User: The target is the Response regulator receiver and SARP domain protein from Chthoniobacter.

Target sequence: MSTLRILHVDDEVALTTIFQIVLEGSGRYEVREESCGRRALDTAREFRPDLILLDKEINGMNGEEVAAKLQEDPTLRGVPIAFVTGGVTRDEAAAESVPTLPKPVSPSELLRFVDDLLNFNACVGSEAK

Starting minibinder: MKRESEFEKGDRVVRIILDDDGELQVINFHKKKSTEIFLVESEDDSEELFRQIARRLRERFSR

The predicted pose of the binder on its target:
């Protein structure tokens, strides 16, 4: 069974390290980190992710601007994009039109968030057998 | 038994705390701002997660 690929674009090394441990620890995902917003498009084209997680600020760059550039690229068509960000309440994150995961993050919240975006537990498992 | 590890590189500091109740907390300090980025409340594998995170961060923050 092949893993789904997640690209995590964030310049916070502690968080990218934690996300890799938690997500890859599930056995369902392979995670590539990218710490440079300017490289996000190139890295996404090389890695061909099934999901892209973005911080809203990456080395002083606007994460929403990075998301817009990714969404314009035809090779990434259909790849869901979600934000991970601090400074928002749960109510504020739930109101966002783009899926948003507020900090601090727990392992169960992270796995639930990613599983739901990729429909891993609900759709893939039931249709596969 | 409370455990802490701290990693520093340049103006960035990361602190990992595992308290006696099994709560695991990761805090990032940058530009005099602290942000709690990760929180685990009382899970069976919090101690193993602490060790995995600390090991990986030691490698990434090593000199």
């Amino acid at each position: 069974m092949s893993t789904l690929r997640i690209l995590h674009v964030d310049d916070e090394v502690a968080l990218t390290t934690i996300f890799q441990i938690v997500l890859e620890g599930s056995g369902r995902y392979e995670v590539r980190e990218e710490s440079c917003g300017r490289r996000a498009l190139d890295t996404a084209r090389e890695f061909r992710p099934d999901l892209i997680l973005l911080d809203k600020e990456i080395n002083g760059m606007n994460g929403e601007e990075v998301a817009a550039k990714l969404q314009e690229d035809p090779t990434l068509r259909g790849v869901p994009i979600a934000f991970v960000t601090g400074g928002v309440t749960r109510d504020e994150a739930a109101a966002e039109s783009v899926p948003t995961l507020p900090k601090p993050v727990s392992p169960s919240e992270l796995l639930r968030f990613v599983d739901d975006l990729l429909n891993f537990n609900a759709c893939v498992g039931s249709e596969a057998k | 038994m409370k455990r802490e590890s701290e990693f520093e590189k340049g103006d960035r500091v990361v602190r990992i705390i595992l308290d006696d109740d099994g709560e695991l907390q990761v805090i990032n300090f940058h530009k005099k701002k602290s942000t709690e980025i990760f929180l685990v409340e009382s899970e069976d594998d919090s101690e193993e997660l602490f060790r995995q995170i600390a090991r990986r961060l030691r490698e990434r923050f090593s000199r």

Expert: None of these binders has been made or tested, so every structure and binding effect here is a prediction.

User: Summarise what the binder edit L49→Y does to binding.

Expert: Predicted binding improves, and this variant becomes the incumbent. From the binder's helix, L49 only grazes the target's I21 and P107. Tyrosine settles against both and also reaches V22, so its larger ring probably covers a hydrophobic patch that leucine leaves partly open.

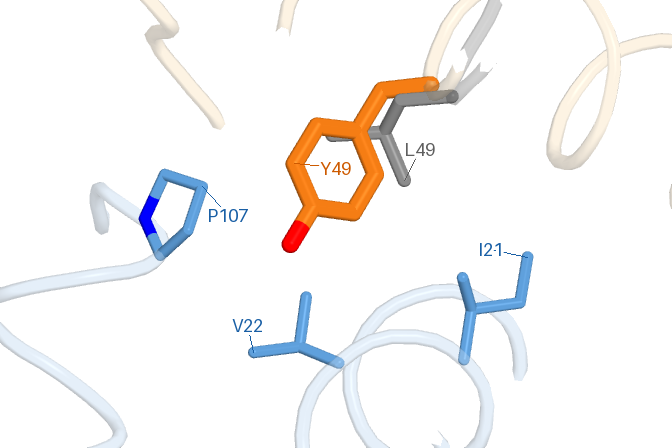
L49→Y beside the target's I21, V22 and P107, with the old side chain gray, the new one orange and target residues blue. Only one of the repeated predictions is pictured each time, with dashes for its possible hydrogen bonds; some don't hold up in repeat predictions, and the text doesn't count them.

User: L39→W with F61→M: good idea or bad idea?

Expert: Good idea, as predicted affinity rises, and both edits join Y49 in the incumbent. Position 39, on the binder's fourth strand, keeps its backbone hydrogen bond to the target's V105, while tryptophan extends the packing from P104 to V105 and S106. In the binder's helix, M61 rests on the target's V13 as phenylalanine did. Broader loop coverage may explain the gain, but neither edit is tried alone.

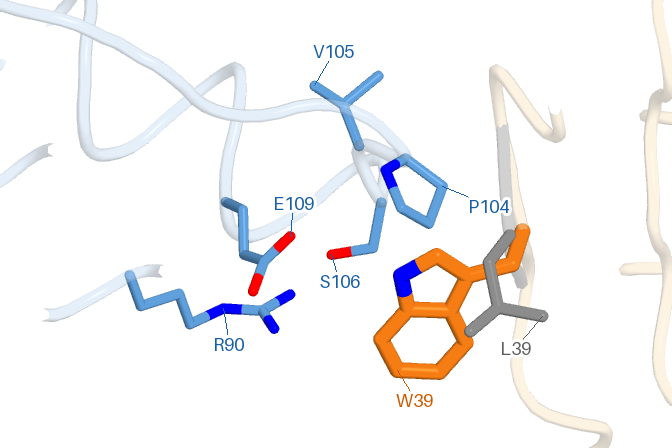
L39→W with the target's R90, P104, V105, S106 and E109.

User: Does F38→L with R56→K outperform the incumbent?

Expert: No, it is predicted to underperform badly. F38, on the fourth strand, lies against the target's I18, V22 and V105 through P107. Leucine instead meets A14 and bonds to V105's backbone, while the binder's W39 takes over I18, V22 and P107, suggesting that the strand has slipped. In the helix, K56 keeps the target's T17 but loses I21. This step cannot separate the two effects.

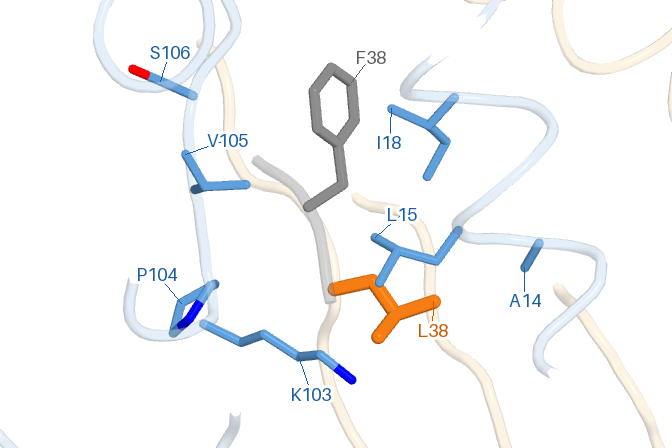
F38→L with the target's A14, L15, I18 and K103 through S106.

User: Is I37→L with R60→K a stronger binder than the incumbent?

Expert: No, it is modelled as weaker. On the fourth strand, L37 keeps isoleucine's contacts with the target's A14, L15 and V105 and adds E12. In the helix, K60 holds on to the target's V13 and T17 but loses the salt bridge to E33. Lysine's shorter reach may be the cost, though the leucine could also contribute.

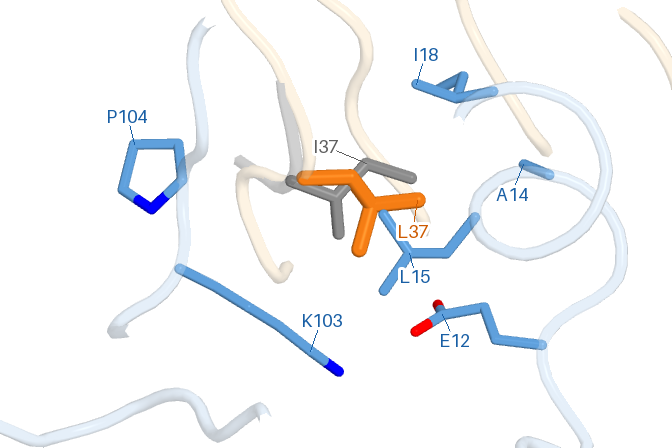
I37→L with the target's E12, A14, L15, I18, K103 and P104.

User: What is the binding consequence of F38→Y with W39→A?

Expert: Predicted binding is greatly reduced. Y38 loses the target's I18 and V22 and only brushes V105 through P107. A39 touches P107 but gives up tryptophan's contacts, and the binder's 37 and 39 both lose their backbone bonds to V105. A hydroxyl in a greasy site and the removal of a large ring could each unseat the strand.

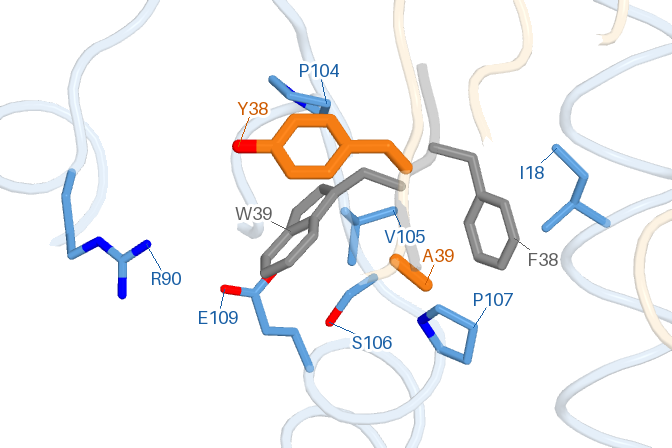
F38→Y and W39→A with the target's I18, R90, P104 through P107 and E109.

User: Is F38→L on its own a good idea?

Expert: A bad one, since predicted binding drops steeply. Of phenylalanine's partners on the target, leucine retains just I18. This edit alone is enough for a large loss, probably because leucine cannot span the space between the target's helix and loop.

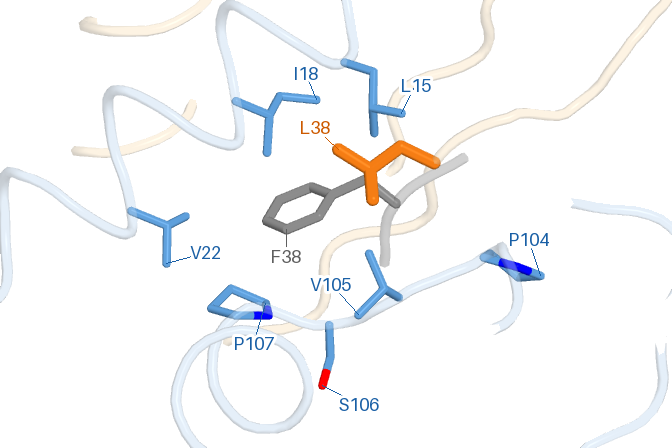
F38→L with the target's L15, I18, V22 and P104 through P107.

User: Does N28→A outperform the incumbent?

Expert: No, they perform alike in the predictions, so the incumbent stays. N28, on the binder's third strand, hydrogen-bonds to the target's E12, whereas alanine simply rests against it. The bond seems to add little, perhaps because water competes for the same partners.

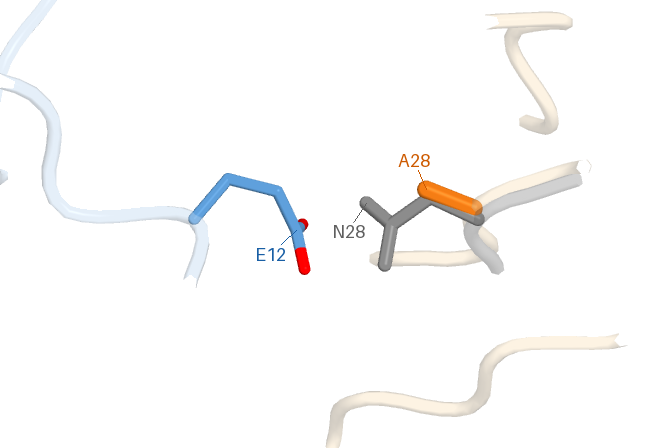
N28→A beside the target's E12.

User: Is F38→L with R58→A stronger than the incumbent?

Expert: No, it is expected to be far weaker. L38 reaches the target's I18, V105 and S106 but misses V22 and P107, and the binder's L57 loses A14. Helix position 58 has no lasting target contact as either residue. F38→L alone already costs heavily, so this says little about R58.

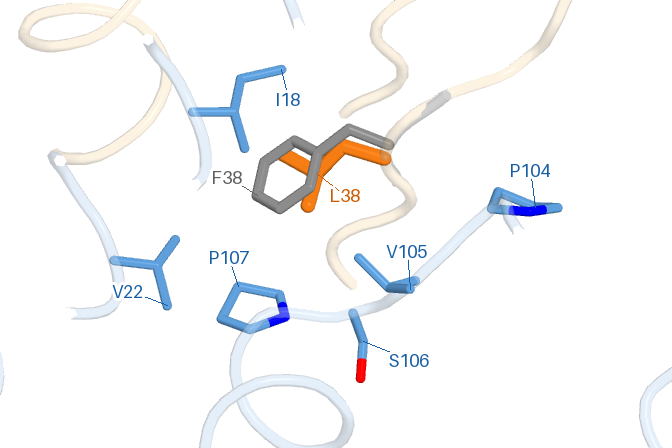
F38→L with the target's I18, V22 and P104 through P107.

User: Summarise the effect of E36→V.

Expert: Computed binding is reduced. Both side chains sit against the target's P104 from the fourth strand, although the binder's W39 stops packing on V105. The contacts offer no clear explanation beyond that small change.

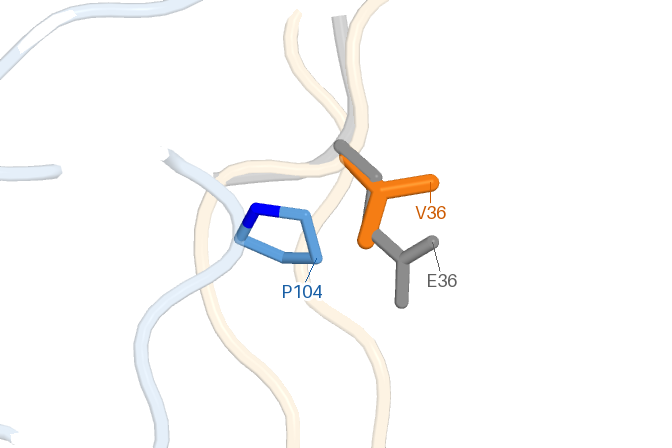
E36→V beside the target's P104.

User: Y49→A: good idea or bad idea?

Expert: Bad idea, with a large fall in predicted affinity. Alanine leaves the target's I21, V22 and P107 without tyrosine's cover. The binder's I37 also loses its backbone bond to V105, and W39 its packing there, which suggests that the ring helps steady the strand too.

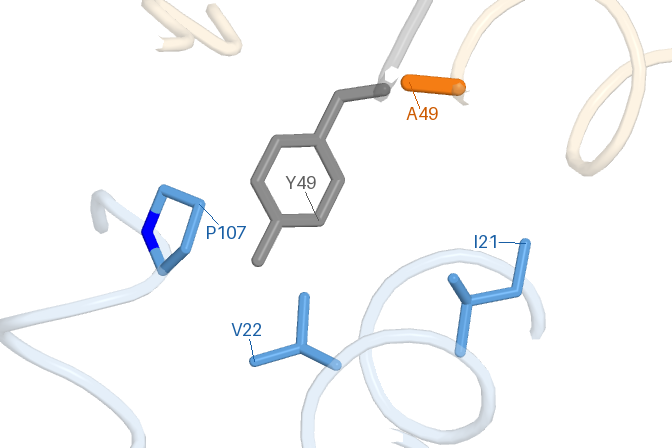
Y49→A with the target's I21, V22 and P107.

User: Does Y49→F outperform the incumbent?

Expert: No, it is predicted to underperform. Phenylalanine meets the same target residues, I21, V22 and P107. The hydroxyl apparently matters, but the contacts do not show why.

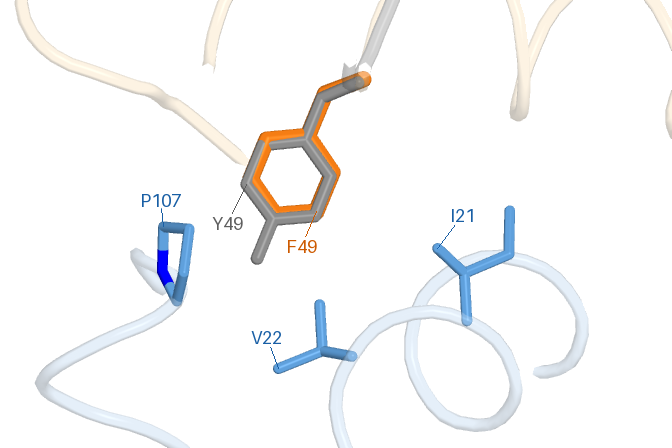
Y49→F with the target's I21, V22 and P107.

User: Is I37→L with F38→Y stronger than the incumbent?

Expert: No, it is modelled as much weaker. L37 leaves the target's A14 and L15 and only skims P104 and V105. Y38 keeps I18, S106 and P107 but loses V22 and V105. The binder's 37 and 39 again lose their backbone bonds to V105. Both variants containing Y38 loosen this strand, which casts suspicion on the hydroxyl without isolating it.

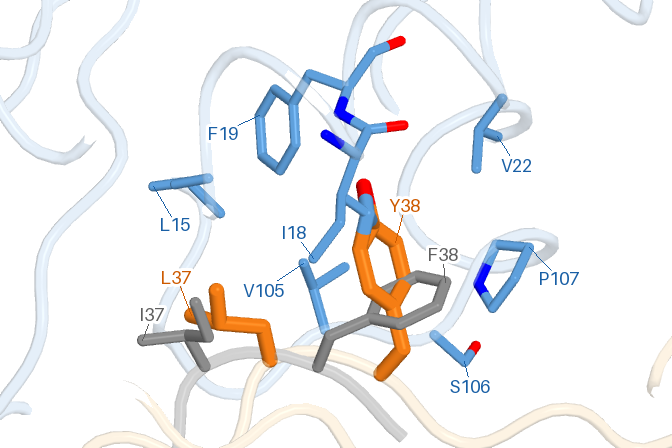
I37→L and F38→Y with the target's L15, I18, F19, V22 and V105 through P107.

User: What does V14→M do to binding?

Expert: It lowers predicted binding. From the binder's second strand, either residue touches the target's A14, so the contacts leave the loss unexplained. Methionine gains no new partner, and compact, strand-favoring valine may simply fit better.

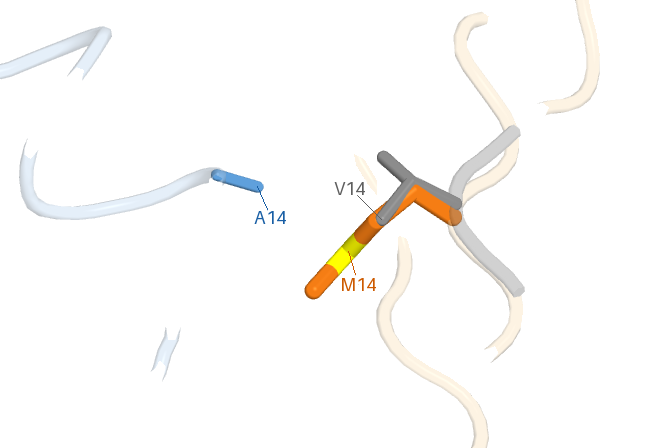
The binder's V14→M beside the target's A14.

User: And I37→V, good idea or bad?

Expert: Bad, as expected affinity drops. Valine keeps the backbone bond to the target's V105 but loses A14 and L15, and the binder's L57 shifts from A14 to V13. Being a carbon shorter, valine probably falls short of the hydrophobic surface that isoleucine reaches.

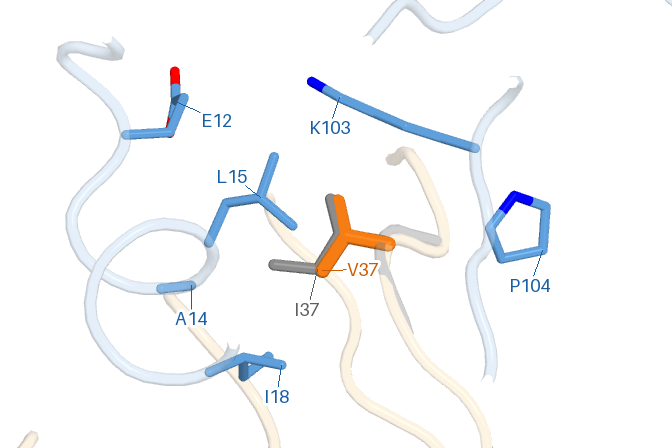
I37→V with the target's E12, A14, L15, I18, K103 and P104.

User: Does L57→K outperform the incumbent?

Expert: No, it is predicted to do far worse. L57, in the binder's helix, nestles against the target's A14 and T17. The lysine variant cannot be placed reliably on the target, so its contacts are unknown. Burying a charge at this largely nonpolar spot is a plausible cause.

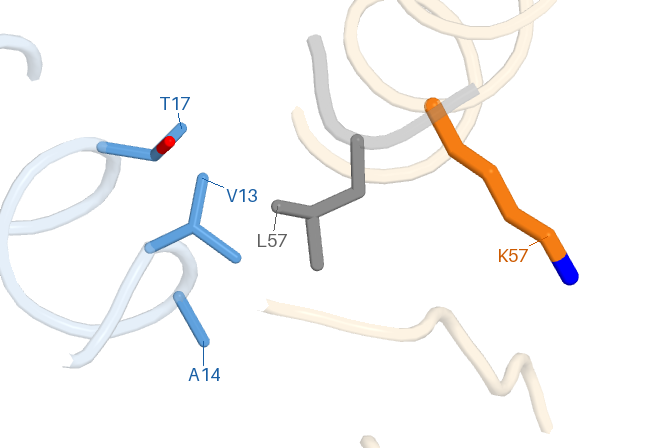
L57→K, laid onto the incumbent's pose, with the target's V13, A14 and T17.

User: Is Y49→I stronger than the incumbent?

Expert: No, its computed binding is far weaker. Isoleucine keeps no steady hold on the target's I21, V22 or P107. With leucine, alanine and phenylalanine also trailing tyrosine, the site seems to reward an aromatic ring's reach, preferably with the hydroxyl.

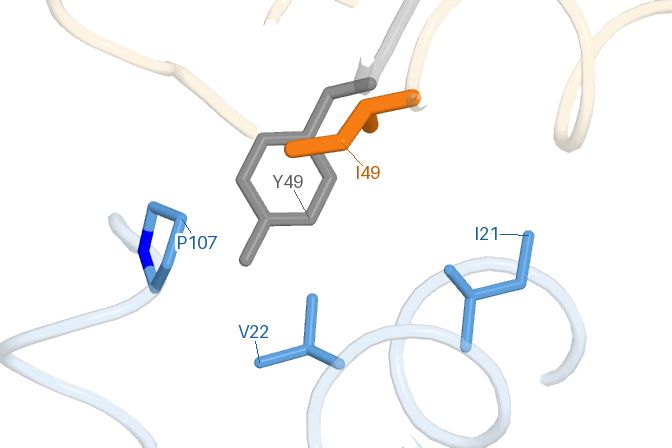
Y49→I with the target's I21, V22 and P107.

User: Which design is best overall?

Expert: The incumbent from the second step, carrying L49→Y, L39→W and F61→M. It is predicted to bind far better than the start, with a confidently modelled interface.

Final sequence: MKRESEFEKGDRVVRIILDDDGELQVINFHKKKSTEIFWVESEDDSEEYFRQIARRLRERMSR

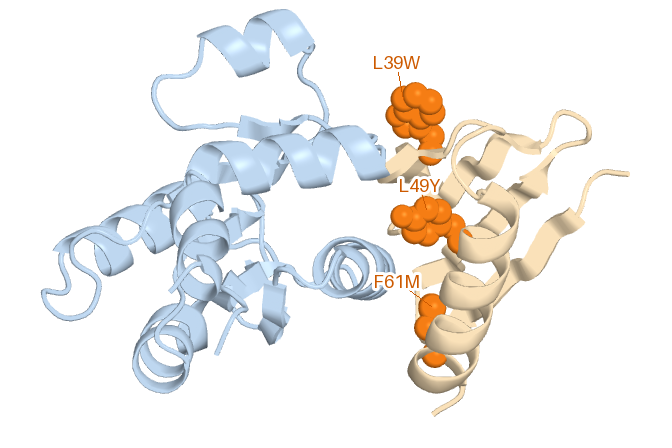
The final complex, with the target pale blue, the binder pale orange and side chains that differ from the start as orange spheres.

User: What does this target want from a binder?

Expert: The predictions favor a strand whose backbone pairs with the target's V105 through binder positions 37 and 39, flanked by well-fitted hydrophobic side chains. On the binder, that means isoleucine at 37 for the target's A14 and L15, phenylalanine at 38 bridging I18 and V22 to the loop, and tyrosine at 49 over I21, V22 and P107. Leucine at 57 suits the target's A14 and T17.

The binder's W39, covering the target's P104 through S106, and R60, pairing with its E33, also look useful, though neither is tested alone, and nor is M61. The binder's V14 and E36 are preferred to the replacements tried, while N28's hydrogen bond appears dispensable. The predictions argue against shortening 37, placing leucine or probably tyrosine at 38, removing the ring at 49, or putting lysine at 57.